# Tuning a minibinder against a bacterial DUF6985 protein

The target is a bacterial DUF6985 domain-containing protein, possibly represented here by just one domain. The binder is a 65-residue minibinder.

Target sequence: MLHDIFGEITFDIGWKRETDISLFGKNYTVKLKIQAYFEEDGITQEQEKSYLAYREDEAGKLHAAEALLRSYSDAPTTRFCPKTLLFGRDGSCALLFDDVEEPEEGIAVCLLPEEKVVSQDEYL

Starting binder: GDNEMLEPEEQKRFYRFLSMLKKKFPKNKEMSELVSELLGKKKITKKSVRAVEKLILKDPTPKQN

Predicted starting complex, target first:
């Protein structure tokens, strides 16, 4: 479907499209995911607001993510691979990474409402 | 916390969601084992919800026809 805020998105256990981000001077294509169990659940106003807030200062939020990753690891570009930019029903926003040192766990870099790094298991 | 129970209406919706996942991923062992375990429980915790959501983020392979 074509959404006024999110653009062209498809439903498959949540609303999805691809988006490009830049981290550490490198471009990545990641999944933009808007959480929903069922298509009829739609998209919340909180999800719309958090995406607009993210987009308003995307560069700033991605630079904050870089700083957080550097404080977490000496070699963040070889350890972490961004996979999903996730918008929760409550308006939370996080960038999810695979972690080559902990491949079953991964990490989440929270961007909204606060900036921090947690395990993906803890985040979700 | 992790042991916090879903409210009854949320639990009903989550069981519906689990049933959909079982049909969508019948050959995915990790998903099928977790979903079958949770469908057998009387109550669903937030920890259980997070475990399911983590598997969904791995983009499990749907059933092939």

The target's site offers hydrophobic side chains on loops (I13, Y37 and F38) and a further patch at L96 and L124. Its charged residues include the acids D12, E40, D41, E104, E105 and D121, and the strand lysines K16 and K31. The binder engages mainly through helices 1 and 3.

All structures and binding effects described here are computed, not measured. Each candidate is built on and compared with the reference, the best design so far, and its substitutions carry forward only if it becomes the new reference.

## Candidate 1

E53K+K54Q+L57F alters helix 3, where E53 grazes target Q35, Y37 and L124, K54 engages target E104, E105 and D121, and L57 rests against target L96 and L124. The set is predicted to impair binding. All three new side chains reach target L124, but losing K54's salt bridge to target E105 may outweigh that packing.

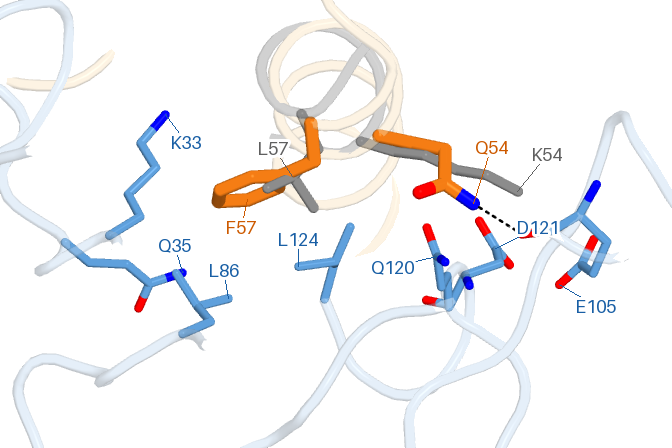
K54Q+L57F near target L86, E105 and L124, with old side chains gray, new ones orange and target residues blue. In every panel, a dashed line is a polar contact in that particular model; the discussion ignores those that don't recur across predictions.

## Candidate 2

E53F alone replaces the glutamate that skims target Y37. This is predicted to impair binding. The new ring lies against Y37, while binder R13 loses its packing with target F38, suggesting that the added bulk disturbs helix 1's fit.

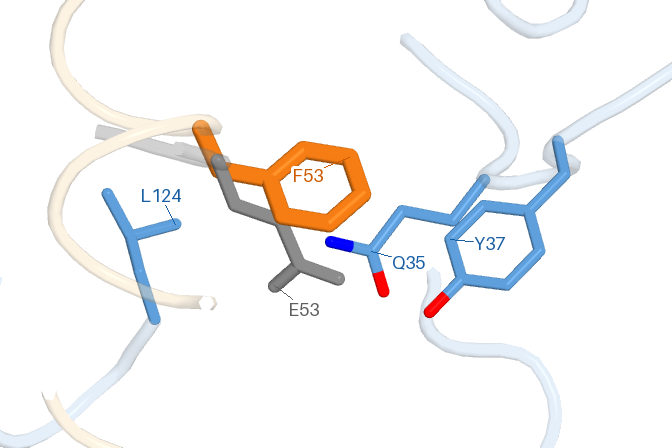
E53F beside target Q35, Y37 and L124.

## Candidate 3

R13F+R16V+F17M+E53Q changes the lightly engaged E53 and three helix 1 residues. R13 and R16 pair with target D41 and E40, and F17 covers target I13, Y37 and F38. Predicted binding is greatly impaired. The binder docks differently, with F13 against target I13 and Y37, perhaps because the lost salt bridges help orient it.

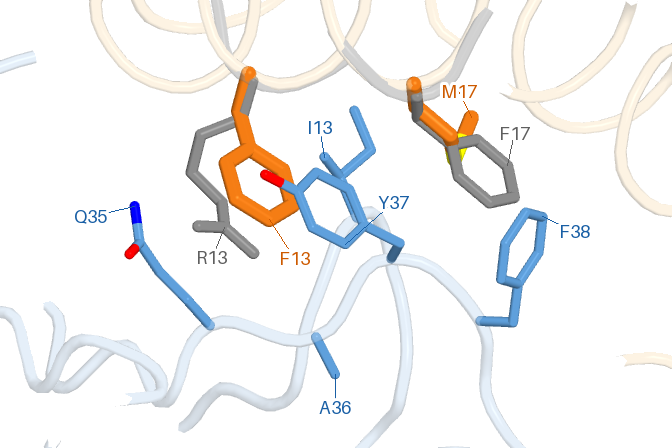
R13F+F17M near target I13, Y37 and F38, with the old binder superimposed on the new pose.

## Candidate 4

E53D shortens the acid that brushes target Q35, Y37 and L124. The substitution is predicted to improve binding, making this the reference. D53 hydrogen-bonds to target Y37, probably because the shorter, less flexible side chain holds its carboxylate in a suitable place.

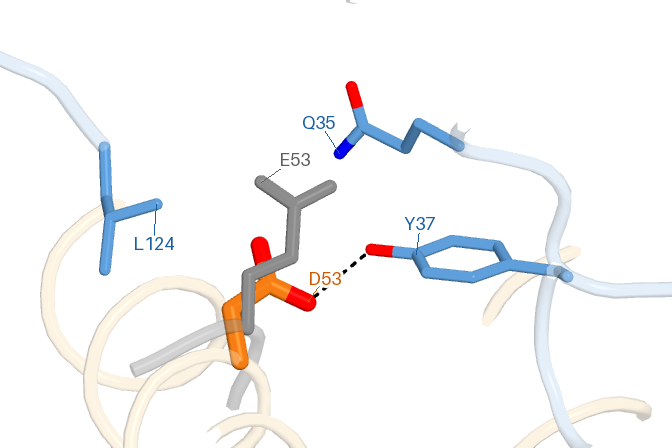
E53D beside target Q35, Y37 and L124.

## Candidate 5

R13Y+D53E+L57Y+K58R replaces the partners of target D41, Y37 and L96, respectively, plus the unengaged K58. The combination is predicted to impair binding severely. Yet Y13 and E53 hydrogen-bond to target D41 and Y37, and R58 to the target backbone at E104 and E105. The cost may lie in Y57 leaving target L96 for K33 and Q35, or in binder D59 losing target K16.

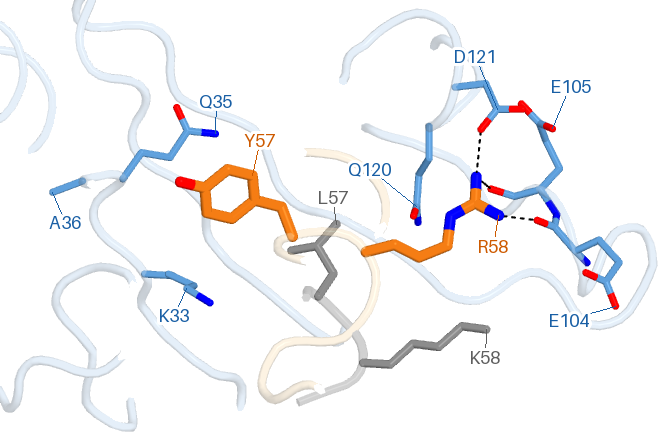
L57Y+K58R near target K33, Q35, E104 and E105.

## Candidate 6

F14Y+V49T+D53T+L57W changes L57 on the target's leucine patch and three residues around target Y37, which F14 packs against, V49 grazes and D53 hydrogen-bonds to. A large impairment of binding is predicted. The binder shifts, W57 reaches toward target I13 and L86, and the hydrogen bond to Y37 disappears. Tryptophan may be too large here, though its effect is not isolated.

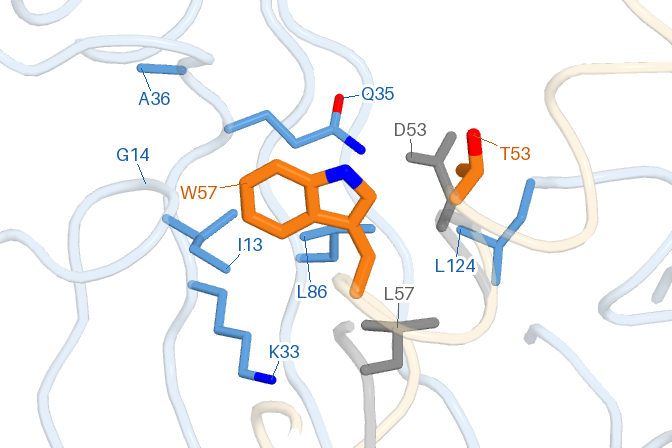
L57W+D53T near target I13, K33, L86 and L124.

## Candidate 7

In R13Y+Y15R+S36D+L57E, the outgoing R13 contacts target F38 and D41, L57 meets target L96 and L124, and the others have no stable partner. Modelled binding is sharply impaired, and the binder cannot be placed reliably. A carboxylate facing the leucine patch is a plausible cause.

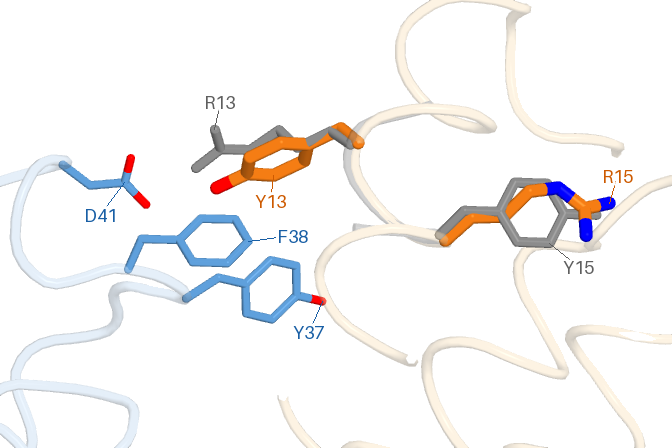
R13Y+Y15R overlaid on the earlier pose, near target Y37, F38 and D41.

## Candidate 8

R16E+K24E+F25W+D53E reverses the charges paired with target E40 and D12, enlarges the ring on target I13 and lengthens the acid at target Y37. Together these are predicted to impair binding greatly. No dependable arrangement emerges, possibly because the new helix 1 glutamates repel the target's acids.

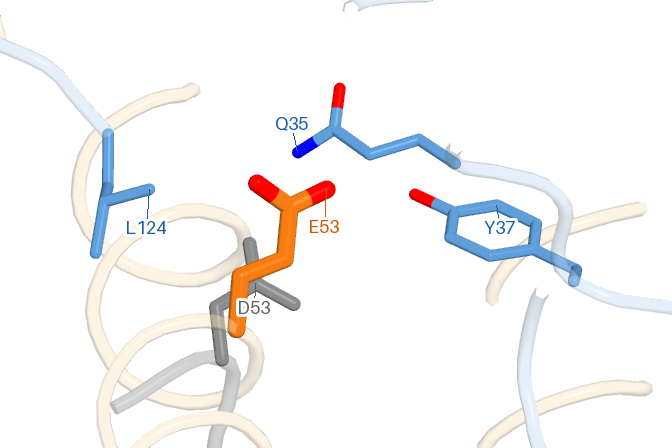
D53E with target Q35, Y37 and L124.

## Candidate 9

F17Q+L57N+D59E affects F17 on the target's hydrophobic loops, L57 on its leucine patch, and D59, which bridges to target K16 and K31. The prediction is heavily impaired binding, with the docking left uncertain. Polar amides are probably poor replacements on both hydrophobic surfaces.

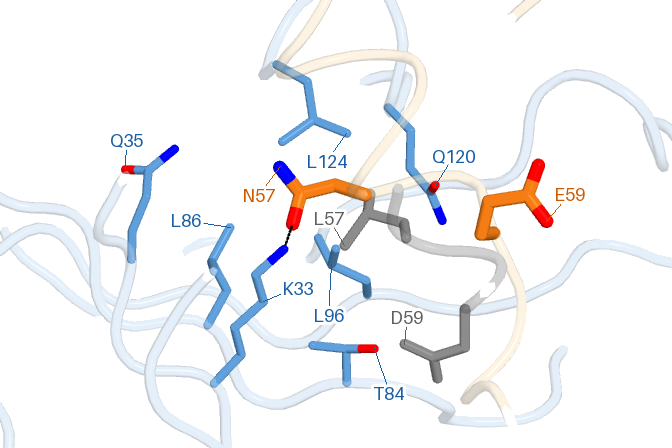
L57N+D59E near target K33, L96 and L124.

## Candidate 10

R13H+M20E+I56D+L57F replaces the arginine paired with target D41, two side chains against target I13, and the leucine on target L96 and L124. These substitutions are predicted to impair binding severely. The new contacts cannot be trusted, but surrounding I13 with acids would likely bury charge at a cost.

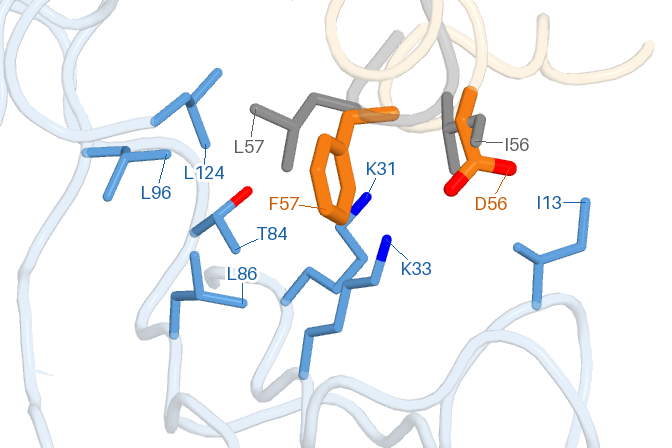
L57F+I56D overlaid on the earlier pose, near target I13, L96 and L124.

## Candidate 11

With F17S+K24R+R50V+D53I, the outgoing F17 covers the target's hydrophobic loops, K24 pairs with target D12, R50 contacts target D121 and L124, and D53 bonds to target Y37. Computed binding is greatly impaired, and no convincing complex forms. Losing both the aromatic ring and the hydrogen-bonding acid could leave Y37 poorly held.

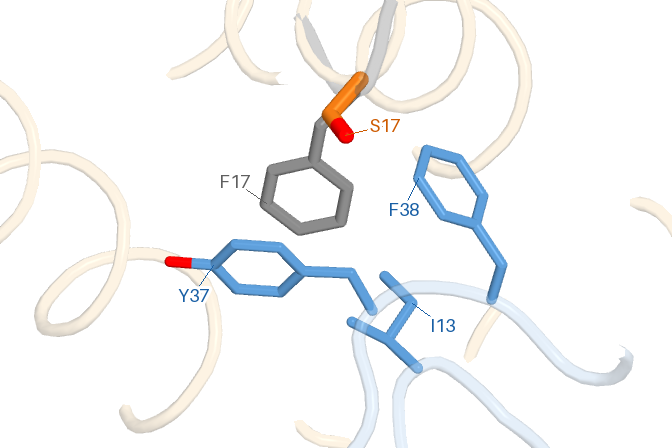
F17S overlaid on the earlier pose, near target I13, Y37 and F38.

## Candidate 12

R13Y+P26K+K63E changes the arginine contacting target F38 and D41, plus two loop residues without lasting target contacts. This candidate is predicted to improve binding and becomes the reference. Y13 lies against target Y37 and F38 and hydrogen-bonds to D41, while K26 and E63 stay unengaged. Tyrosine's ring and hydroxyl plausibly suit this aromatic and acidic corner, although the loop substitutions may contribute.

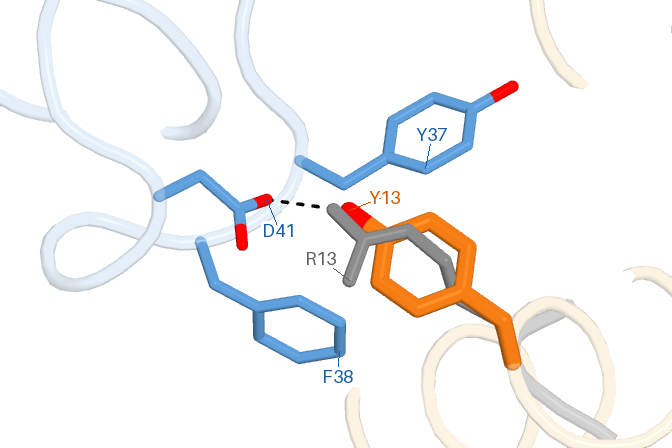
R13Y beside target Y37, F38 and D41.

## Candidate 13

F17Y+K24N+F25H+K54H alters three residues around target I13, with K24 also bridging to target D12, and the lysine paired with target D121. Binding is predicted to be strongly impaired. Y17 and H25 keep their packing, and H54 hydrogen-bonds to target E105 and Q120. However, salt bridges to target D12, D121 and K16 vanish, which may matter more.

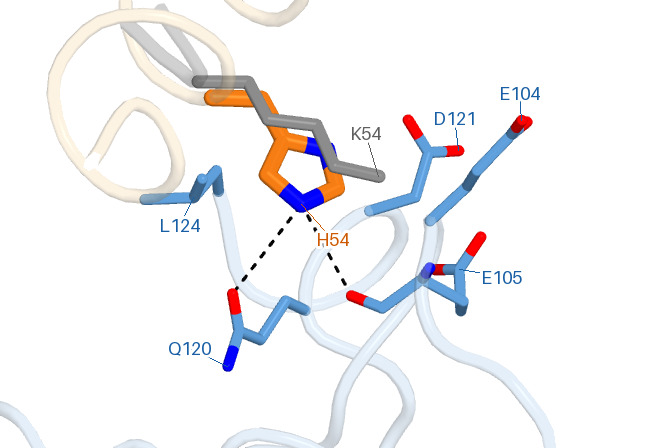
K54H among target E104, E105, Q120, D121 and L124.

## Candidate 14

Y13F+F17M+V49I removes the hydroxyl bonded to target D41, replaces the ring spanning target I13, Y37 and F38, and enlarges a valine grazing Y37. The set is predicted to impair binding greatly. F13 and M17 retain the aromatic contacts but lose target D41 and I13, respectively. Binder F14 and L57 also lose packing, so several small losses may add up.

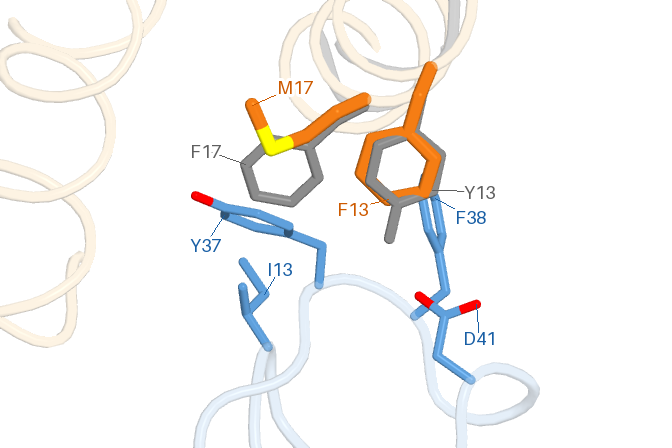
Y13F+F17M near target I13, Y37, F38 and D41.

## Candidate 15

N3H+Y15K+T45S+T61N changes three loop residues and Y15 on helix 1, none in sustained contact with the target. Predicted binding improves, and this becomes the reference. The new residues are equally unengaged, so the contacts do not explain the gain.

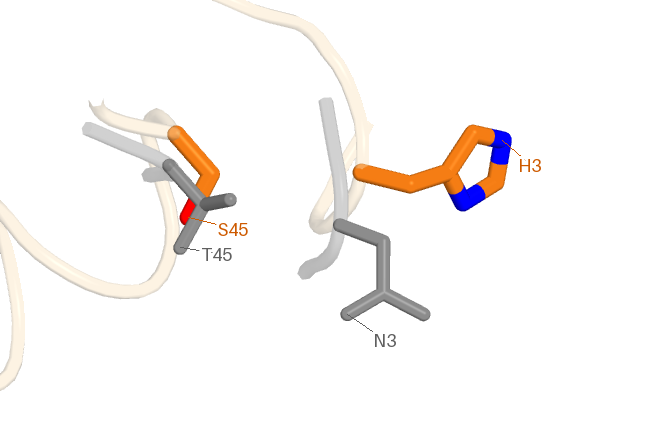
N3H+T45S, with no target residue near enough to draw.

## Candidate 16

M20F puts a ring in place of a helix 1 methionine resting on target I13. Predicted binding is essentially unchanged, and the reference keeps M20. F20 reaches target F38 as well as I13, so the position seems to tolerate a ring without profiting from it.

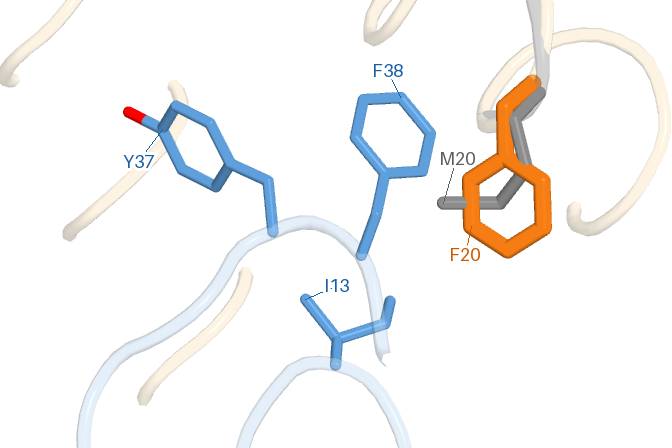
M20F beside target I13, Y37 and F38.

## Candidate 17

Y13M+F14M+F17L+R50E replaces the helix 1 rings around target Y37 and the arginine lying on target L124. This is predicted to impair binding severely, leaving the binder's placement unresolved. Aliphatic side chains may fit the target's rings less well, and E50 may be repelled by target D121.

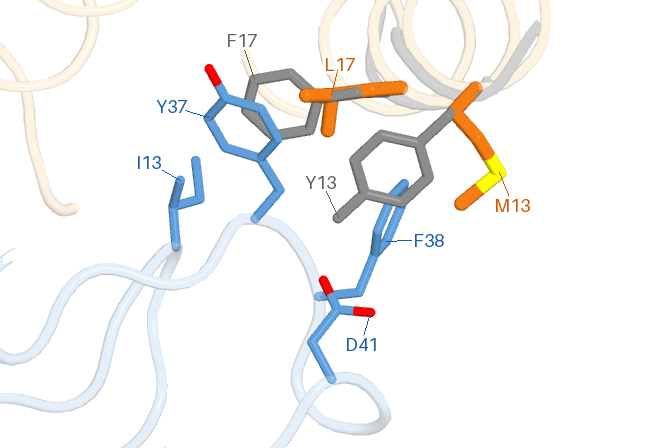
Y13M+F17L overlaid on the earlier pose, near target I13, Y37, F38 and D41.

## What this target wants

The best design is candidate 15, carrying N3H+R13Y+Y15K+P26K+T45S+E53D+T61N+K63E. It is predicted to bind far better than the start, and its interface is modelled with confidence.

Final binder: GDHEMLEPEEQKYFKRFLSMLKKKFKKNKEMSELVSELLGKKKISKKSVRAVDKLILKDPNPEQN

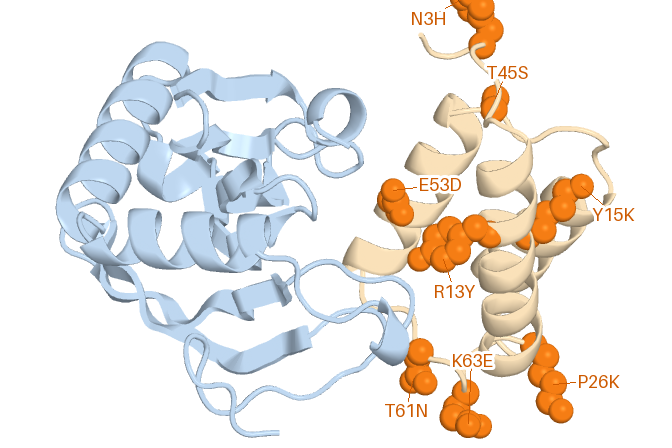
The final complex, with the target pale blue, the binder pale orange and side chains that differ from the start as orange spheres.

The predictions favor an aromatic face on helix 1. Binder Y13, F14 and F17 gather around target Y37 and F38, with the tyrosine hydroxyl reaching target D41. Hydrophobic residues at binder positions 20, 25 and 56 cover target I13, and position 20 accepts methionine or phenylalanine.

On helix 3, they favor a short acid, D53, facing target Y37, the only gain traced to a single substitution. Leucine at 57 appears to suit target L96 and L124, with binder R50 also resting on L124. Complementary charges complete the interface: binder R16 with target E40, K24 with target D12, K54 with target E105 and D121, and D59 with target K16 and K31.

The predictions disfavor phenylalanine at binder position 53. They also argue against removing or reversing the paired charges, putting polar groups on the hydrophobic patches, and replacing binder F17 or L57, although these warnings all rest on combined substitutions.